# Fitting a minibinder to a nucleotidyl transferase domain

How does a small helical protein grip a surface where greasy side chains lie among charges and exposed backbone? It must cover the hydrophobic groups while giving polar ones partners to replace the water they lose. That is the problem posed by this site on a polymerase nucleotidyl transferase domain-containing protein from Rhodospirillales.

Target sequence: MRATVPPDLLDSVVAFFQPQRVILFGSRARGDDGADSDVDLLVVVDDDTPAEKVTLQAGYESRRSYRKAVDVIPVRDSVFRKKRNIVGTLSFSAAHDGVVVYERS

Starting 74-residue binder: QKTQYDYVREAGLSSNTALARLLEESDSPEEARELARREYGQMRRLMPEVAKLSEDEFASRIATAAERFLADNQ

Modelled complex:
Amino acid sequence: MRATVPPDLLDSVVAFFQPQRVILFGSRARGDDGADSDVDLLVVVDDDTPAEKVTLQAGYESRRSYRKAVDVIPVRDSVFRKKRNIVGTLSFSAAHDGVVVYERS
Amino acid sequence: QKTQYDYVREAGLSSNTALARLLEESDSPEEARELARREYGQMRRLMPEVAKLSEDEFASRIATAAERFLADNQ
């Protein structure tokens, strides 16, 4: 089973963003990858999340201690809801092929 | 079906999730251009391919990718 996220990575991402949910997507979600394949996480955040936290830098900072290749991509909930229905988007991939690995209670 | 990764690649950049996100977060070529400008400083420090481009060149490539994606997926 390779559809899981290392707990330390997930804990770090959740602590940083306090998101609505985190979705594993891309090759790891489909089980098509080897152990060293990139981890792609779509981090669905509240719409009022400060702009500086919805950036490439924020994604990097949330997983700074993790040494393997990983992409942590924050997206606002309203964008996720809109784009999940558009083929070819990151949100479409996450919604249709992804695995929810964290969801806010 | 072409993905946001494909449009980024066709604009002369790597098919990278961080770059694809710039298309995810925009609903027009101008929004994509503006976002690319805002993030250029961080991206040039993190991605050697972006460091090779001026801000205007980078933003123009992202805007072009967004335009093509939106035209095909209207």

Every structure and binding effect described here comes from computation, not laboratory measurement. Each mutant is built from, and compared with, the best design so far, called the incumbent. Edits are always to the binder.

## Gln1→Ser + Arg21→Glu

Gln1 touches target Val87, while Arg21, in the second helix, rests against target Thr55 and Ile73. What follows from shortening one and reversing the other's charge?

Predicted affinity falls. Ser1 scarcely reaches Val87, and Glu21 trades Thr55 for target Leu56. Binder Gln42 also loses its hydrogen bond to the target's Gln57 backbone, suggesting a disturbance beyond the edited positions.

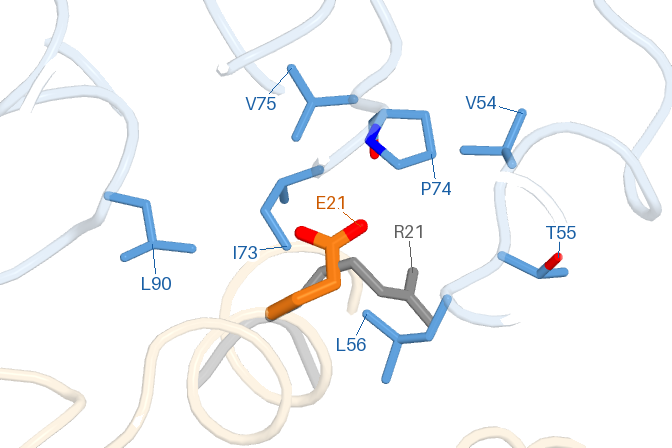
Arg21→Glu near target Thr55, Leu56 and Ile73, with the old side chain gray, the new orange and target residues blue. Only one of the repeated predictions is pictured each time, with dashes for its possible hydrogen bonds; some don't hold up in repeat predictions, and the text doesn't count them.

## Arg21→Lys + Glu39→Pro

Arg21 and the third helix's Glu39 both lean on target Thr55. How do lysine and proline compare?

The pair is expected to reduce affinity. Lys21 meets target Leu56, Ile73 and Pro74, but neither new residue holds Thr55. Proline may also strain the helix.

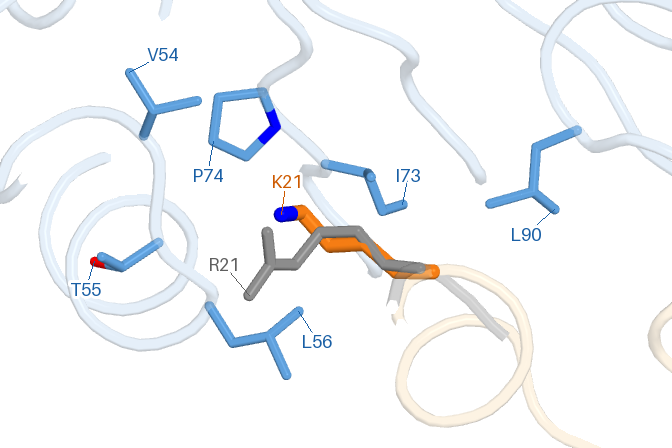
Arg21→Lys beside target Thr55, Leu56, Ile73 and Pro74.

## Leu23→Gln + Glu25→Asp

In the second helix, Leu23 grazes target Lys83 and Glu25 skims the patch around target Val75 and Val79. Do such peripheral positions matter?

This mutant is predicted to diminish binding. Gln23 still grazes Lys83, Asp25 brushes only Val79, and binder Gln42 loses its bond to target Gln57. The local contacts offer little explanation.

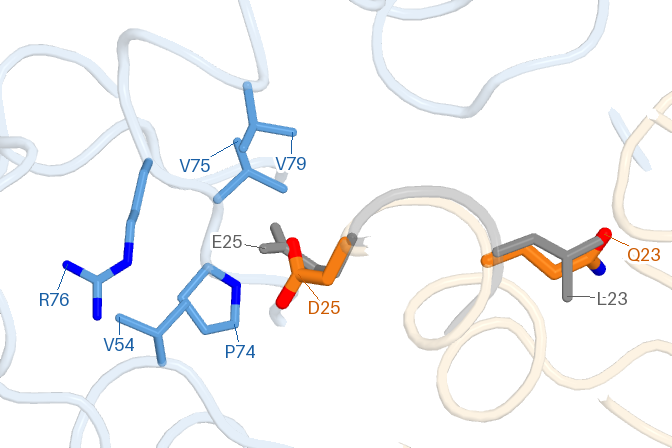
Leu23→Gln + Glu25→Asp near target Pro74, Val75 and Val79.

## Arg21→Ile + Ser26→Phe

Arg21 lies against target Thr55 and Ile73, and the loop residue Ser26 makes a backbone hydrogen bond with target Lys83. What if both turn hydrophobic?

Predicted affinity falls sharply. The complex has no reliable modelled arrangement, so contacts cannot reveal the cause.

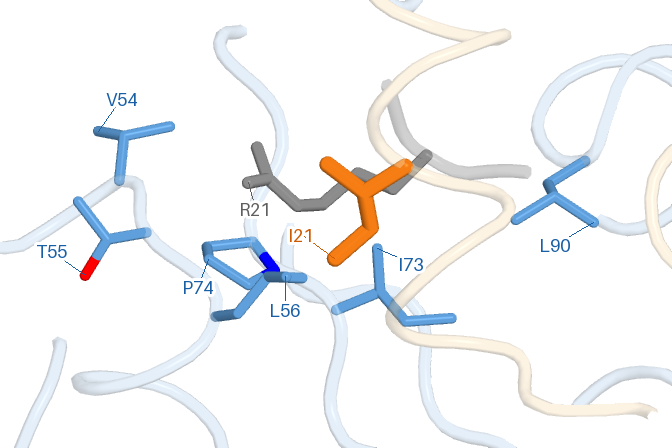
Arg21→Ile near target Thr55, Leu56 and Ile73.

## Gln4→Tyr + Glu25→Asn

Gln4, in the first helix, lies along target Gly88 and Thr89, hydrogen bonding to the Gly88 and Leu90 backbone. Glu25 only skims the target. What do a ring and a neutral amide bring?

They are expected to enhance affinity, and this mutant becomes the incumbent. Tyr4 keeps the Gly88 bond, packs against Thr89 and Leu90, and hydrogen bonds to target Lys83. Asn25 stays peripheral. Covering Leu90 while reaching a polar partner may help, though either edit could be responsible.

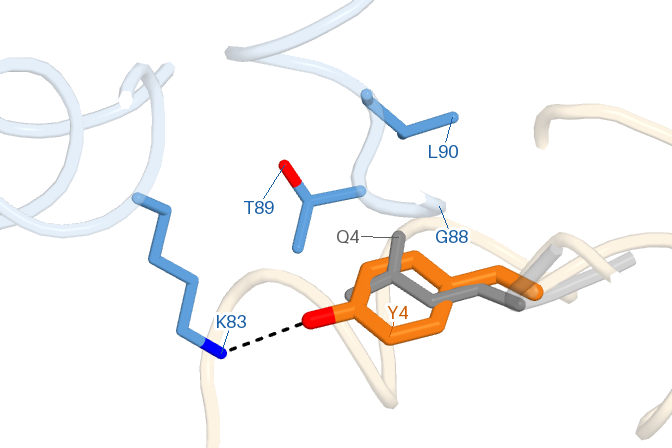
Gln4→Tyr among target Lys83, Gly88, Thr89 and Leu90.

## Tyr4→Leu + Leu46→Asn

Tyr4 bridges target Lys83 and Leu90, while Leu46, in the third helix, covers target Leu56, Gln57 and Tyr60. How do smaller residues fare?

Predicted affinity drops. Leu4 gives up Lys83 and Leu90, and Asn46 retains only Tyr60. Reduced hydrophobic coverage is a plausible cause.

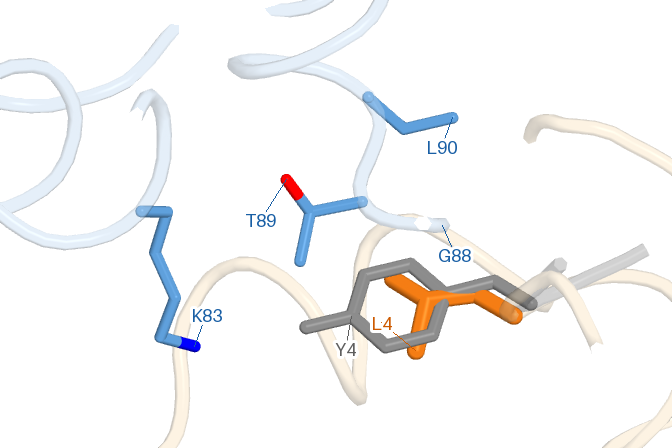
Tyr4→Leu beside target Lys83, Thr89 and Leu90.

## Asn25→Ser + Glu39→Val

Asn25 lightly touches the patch around target Val75, and Glu39 rests on target Thr55. What happens when both shrink?

The edits are predicted to diminish binding greatly. Ser25 only brushes target Lys83, and Val39 has no lasting contact. Binder Gln42 and Leu46 lose interactions too, so the third helix may be seated less well.

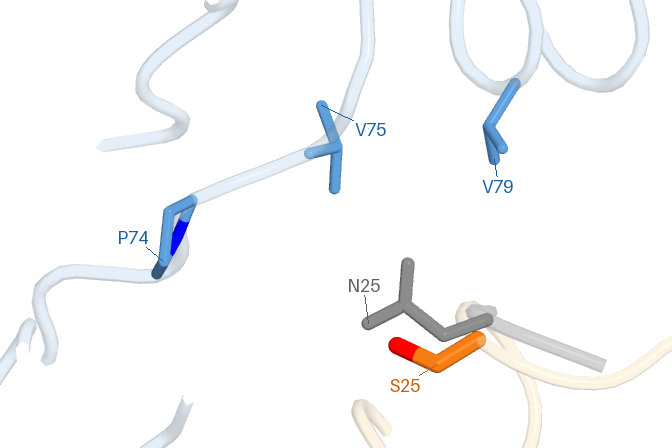
Asn25→Ser near target Pro74, Val75 and Val79.

## Ala18→Val + Glu39→Gln

Ala18, in the second helix, touches target Leu56, next to Glu39's partner Thr55. What do these modest changes do?

Predicted affinity falls steeply. Val18 keeps Leu56, while Gln39 hardly reaches Thr55. The contacts do not explain so large an effect, but the lost charge or valine's poor fit in helices could contribute.

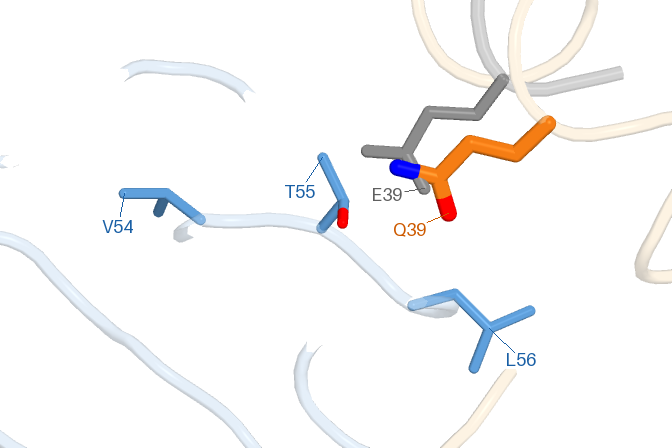
Glu39→Gln beside target Val54, Thr55 and Leu56.

## Thr17→Ile + Ala18→Lys

Thr17, in the second helix, hydrogen bonds to target Asp40 and touches the strand residues Asp71 and Ile73. Ala18 touches target Leu56. How are larger side chains received?

They are predicted to boost binding, giving a new incumbent. Ile17 forfeits the hydrogen bond but keeps those neighbours and adds target Phe25 and Leu90. Lys18 retains Leu56 and forms a salt bridge with Asp71. Both better hydrophobic burial and charge pairing could contribute.

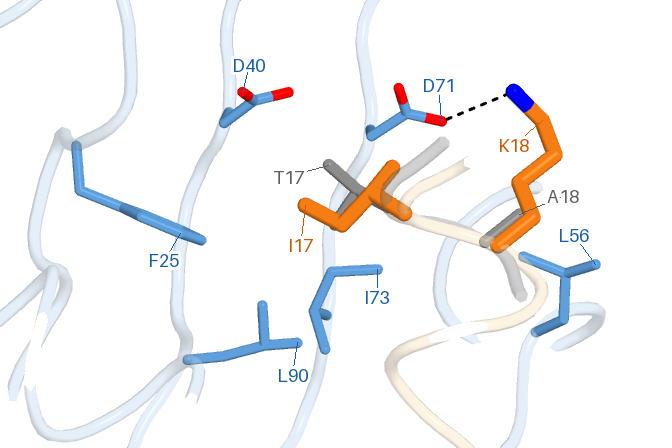
Thr17→Ile + Ala18→Lys among target Phe25, Asp40, Leu56, Asp71, Ile73 and Leu90.

## Tyr4→Phe + Glu39→Arg

Tyr4 links target Lys83 and Leu90. Glu39, still on target Thr55, now also hydrogen bonds to the target's Leu56 backbone. What comes of removing a hydroxyl and flipping a charge?

The combination is expected to reduce affinity substantially. Phe4 loses Lys83 and Leu90, and Arg39 merely grazes target Val54 and Thr55. Arginine cannot accept a backbone hydrogen bond as glutamate can, which may explain part of the loss.

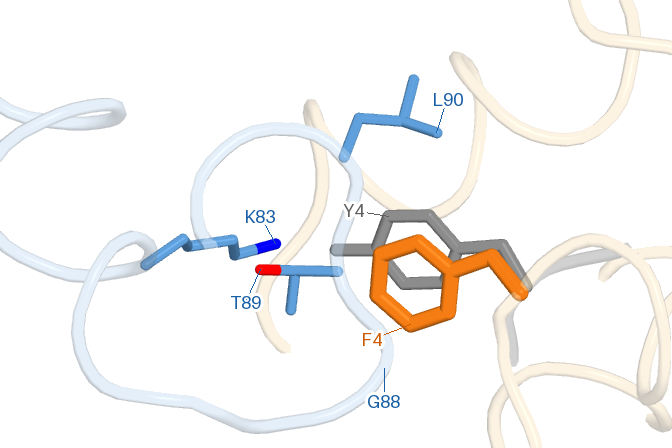
Tyr4→Phe near target Lys83, Thr89 and Leu90.

## Tyr4→Glu + Glu24→Arg

Tyr4 and the second helix's Glu24 both engage target Lys83 and Leu90, and Glu24 hydrogen bonds to target Ser91 and the Leu90–Ser91 backbone. Can the charges here be rearranged?

Predicted affinity plunges, and the binder's placement becomes uncertain. Arginine would probably break Glu24's network and repel Lys83, but no trustworthy structure confirms this.

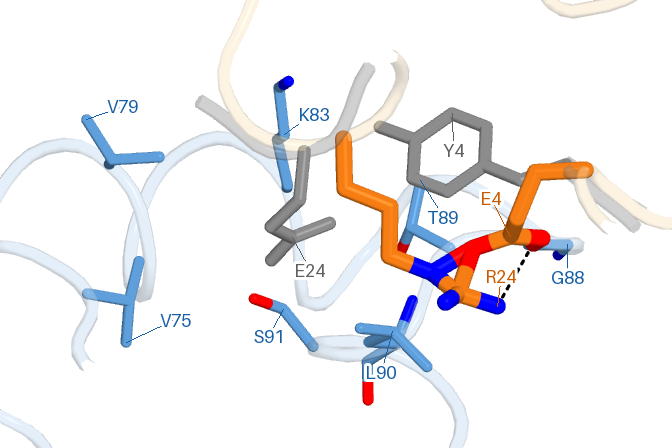
Tyr4→Glu + Glu24→Arg near target Lys83, Leu90 and Ser91.

## Arg21→Gln + Glu39→Ala

Arg21 now hydrogen bonds to the target's Val54 backbone and covers Thr55, Leu56 and Ile73. Glu39 holds Thr55 and the Leu56 backbone. What if both become neutral?

Binding is predicted to diminish. Gln21 keeps only Leu56 and Ile73, and Ala39 barely reaches Leu56. Leaving Thr55 and the neighbouring backbone without these partners is the likely cost.

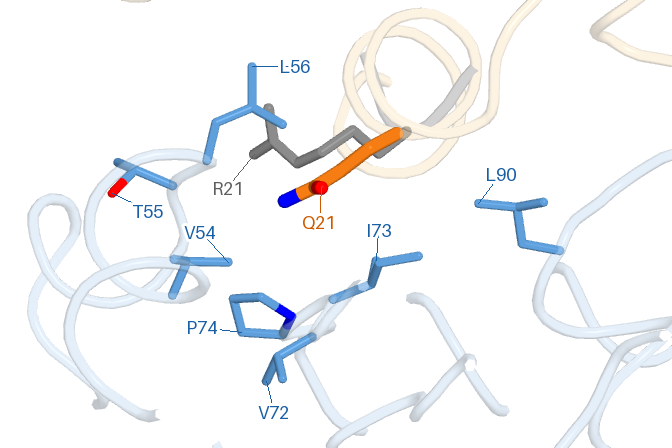
Arg21→Gln beside target Val54, Thr55, Leu56 and Ile73.

## Arg21→Trp + Phe69→Met

Arg21 spans target Val54 to Leu56 and Ile73, while Phe69, in the last helix, covers target Ile86, Gly88 and Thr89. What does moving the aromatic bulk do?

It is expected to reduce affinity. Trp21 packs broadly and bonds to the target's Pro74 backbone instead of Val54's, but Met69 makes no steady contact. Uncovering the Ile86 loop may outweigh anything tryptophan offers.

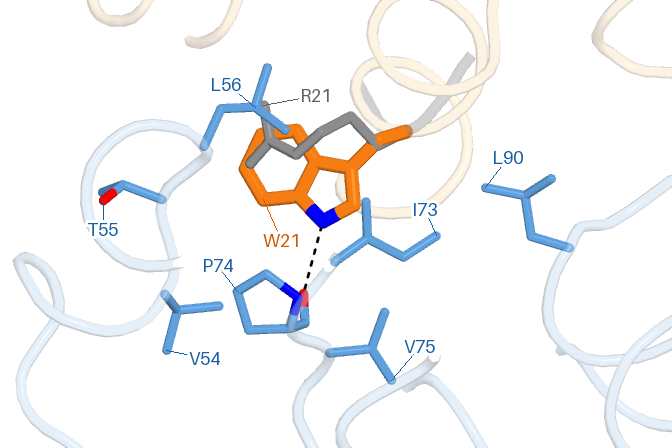
Arg21→Trp among target Val54, Thr55, Leu56, Ile73 and Pro74.

## Ser26→Asp + Gln42→Arg

Ser26 bonds through its backbone to target Lys83, and Gln42, in the third helix, bonds to the target's Gln57 backbone. How do added charges fare?

Predicted affinity falls markedly. Asp26 keeps its bond. Arg42 bonds to Gln57, though no longer to its backbone, and reaches target Tyr60, while binder Arg21 leaves target Thr55. These shifts do not readily explain the size of the drop.

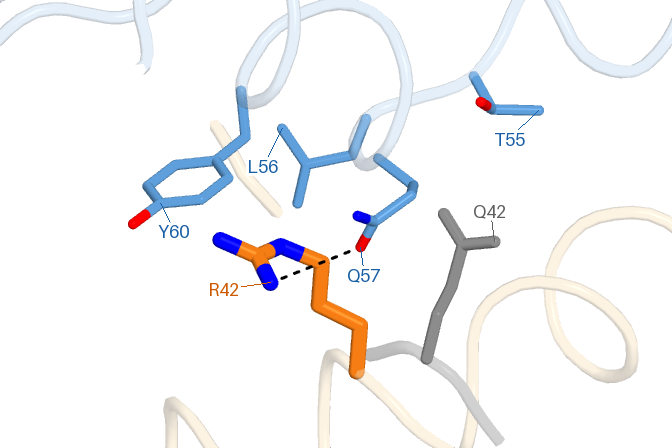
Gln42→Arg near target Gln57 and Tyr60.

## Ile17→Lys + Leu23→Val

Ile17 sits among target Phe25, Asp40, Asp71, Ile73 and Leu90, and Leu23's backbone bonds to target Lys83. How do lysine and valine suit these places?

They are predicted to diminish binding severely. Val23 keeps its bond. Lys17 forms a salt bridge with Asp40 but abandons the other neighbours, suggesting that a charge pair cannot replace hydrophobic packing here.

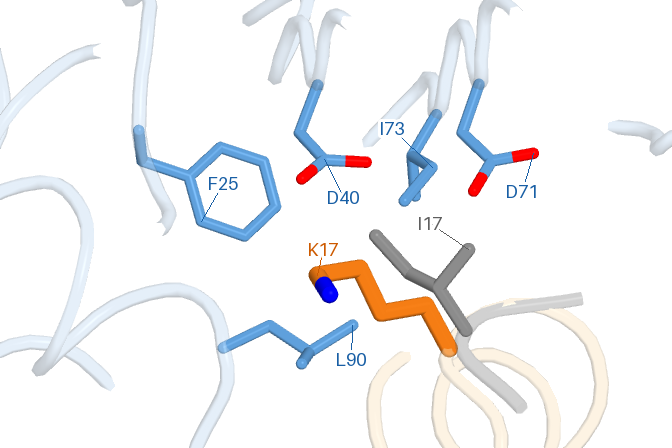
Ile17→Lys among target Phe25, Asp40, Asp71, Ile73 and Leu90.

## Tyr4→Gln + Lys18→Ser

Tyr4 engages target Lys83 and Leu90, while Lys18 touches target Leu56 and pairs with Asp71. What happens with smaller polar residues?

Predicted affinity is essentially unchanged, and the incumbent stays. Gln4 loses Lys83 but regains its bond to the Leu90 backbone. Ser18 keeps Leu56 without the salt bridge. Neither lost interaction seems essential, which hints that Ile17 matters more than Lys18.

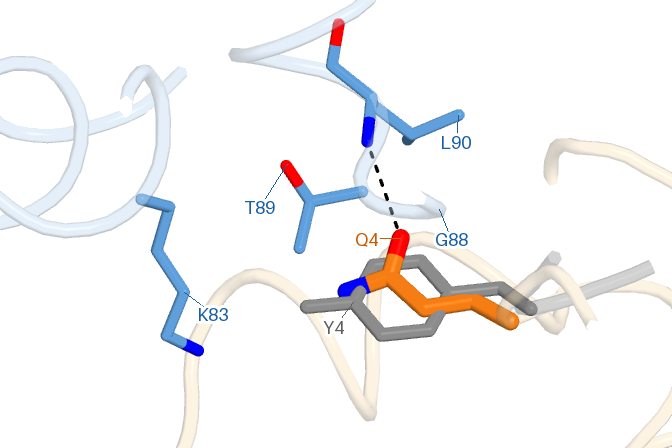
Tyr4→Gln beside target Lys83, Gly88, Thr89 and Leu90.

## What does this target want from a binder?

The best design carries Gln4→Tyr + Thr17→Ile + Ala18→Lys + Glu25→Asn. Its predicted affinity is far above the starting design's, and its interface is modelled with confidence.

Final sequence: QKTYYDYVREAGLSSNIKLARLLENSDSPEEARELARREYGQMRRLMPEVAKLSEDEFASRIATAAERFLADNQ

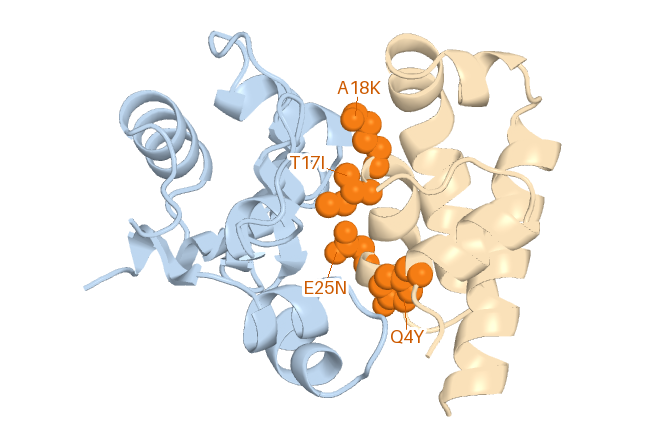
The final complex, with the target pale blue, the binder pale orange and side chains that differ from the start as orange spheres.

The predictions favor a hydrophobic residue such as isoleucine at binder position 17, against target Phe25, Ile73 and Leu90. Position 4 suits tyrosine or glutamine, each offering a side-chain hydrogen bond, and position 18 appears to tolerate lysine or serine.

They also favor keeping the binder's long Arg21 and acidic Glu39 around target Val54 to Leu56, and Glu24 against target Leu90 and Ser91. Binder Gln42 supplies a hydrogen bond to target Gln57, and Asp27 pairs with target Lys82 and Lys83. Hydrophobic cover comes from binder Met43 and Leu46 on target Leu56, and Phe69 on the target's Ile86 loop.

Every mutant replacing Arg21 or Glu39 has lower predicted affinity, so both are best left alone. The predictions likewise discourage positive charge at binder positions 17, 24 and 42. Because every mutant combines edits, these preferences remain inferences about individual residues.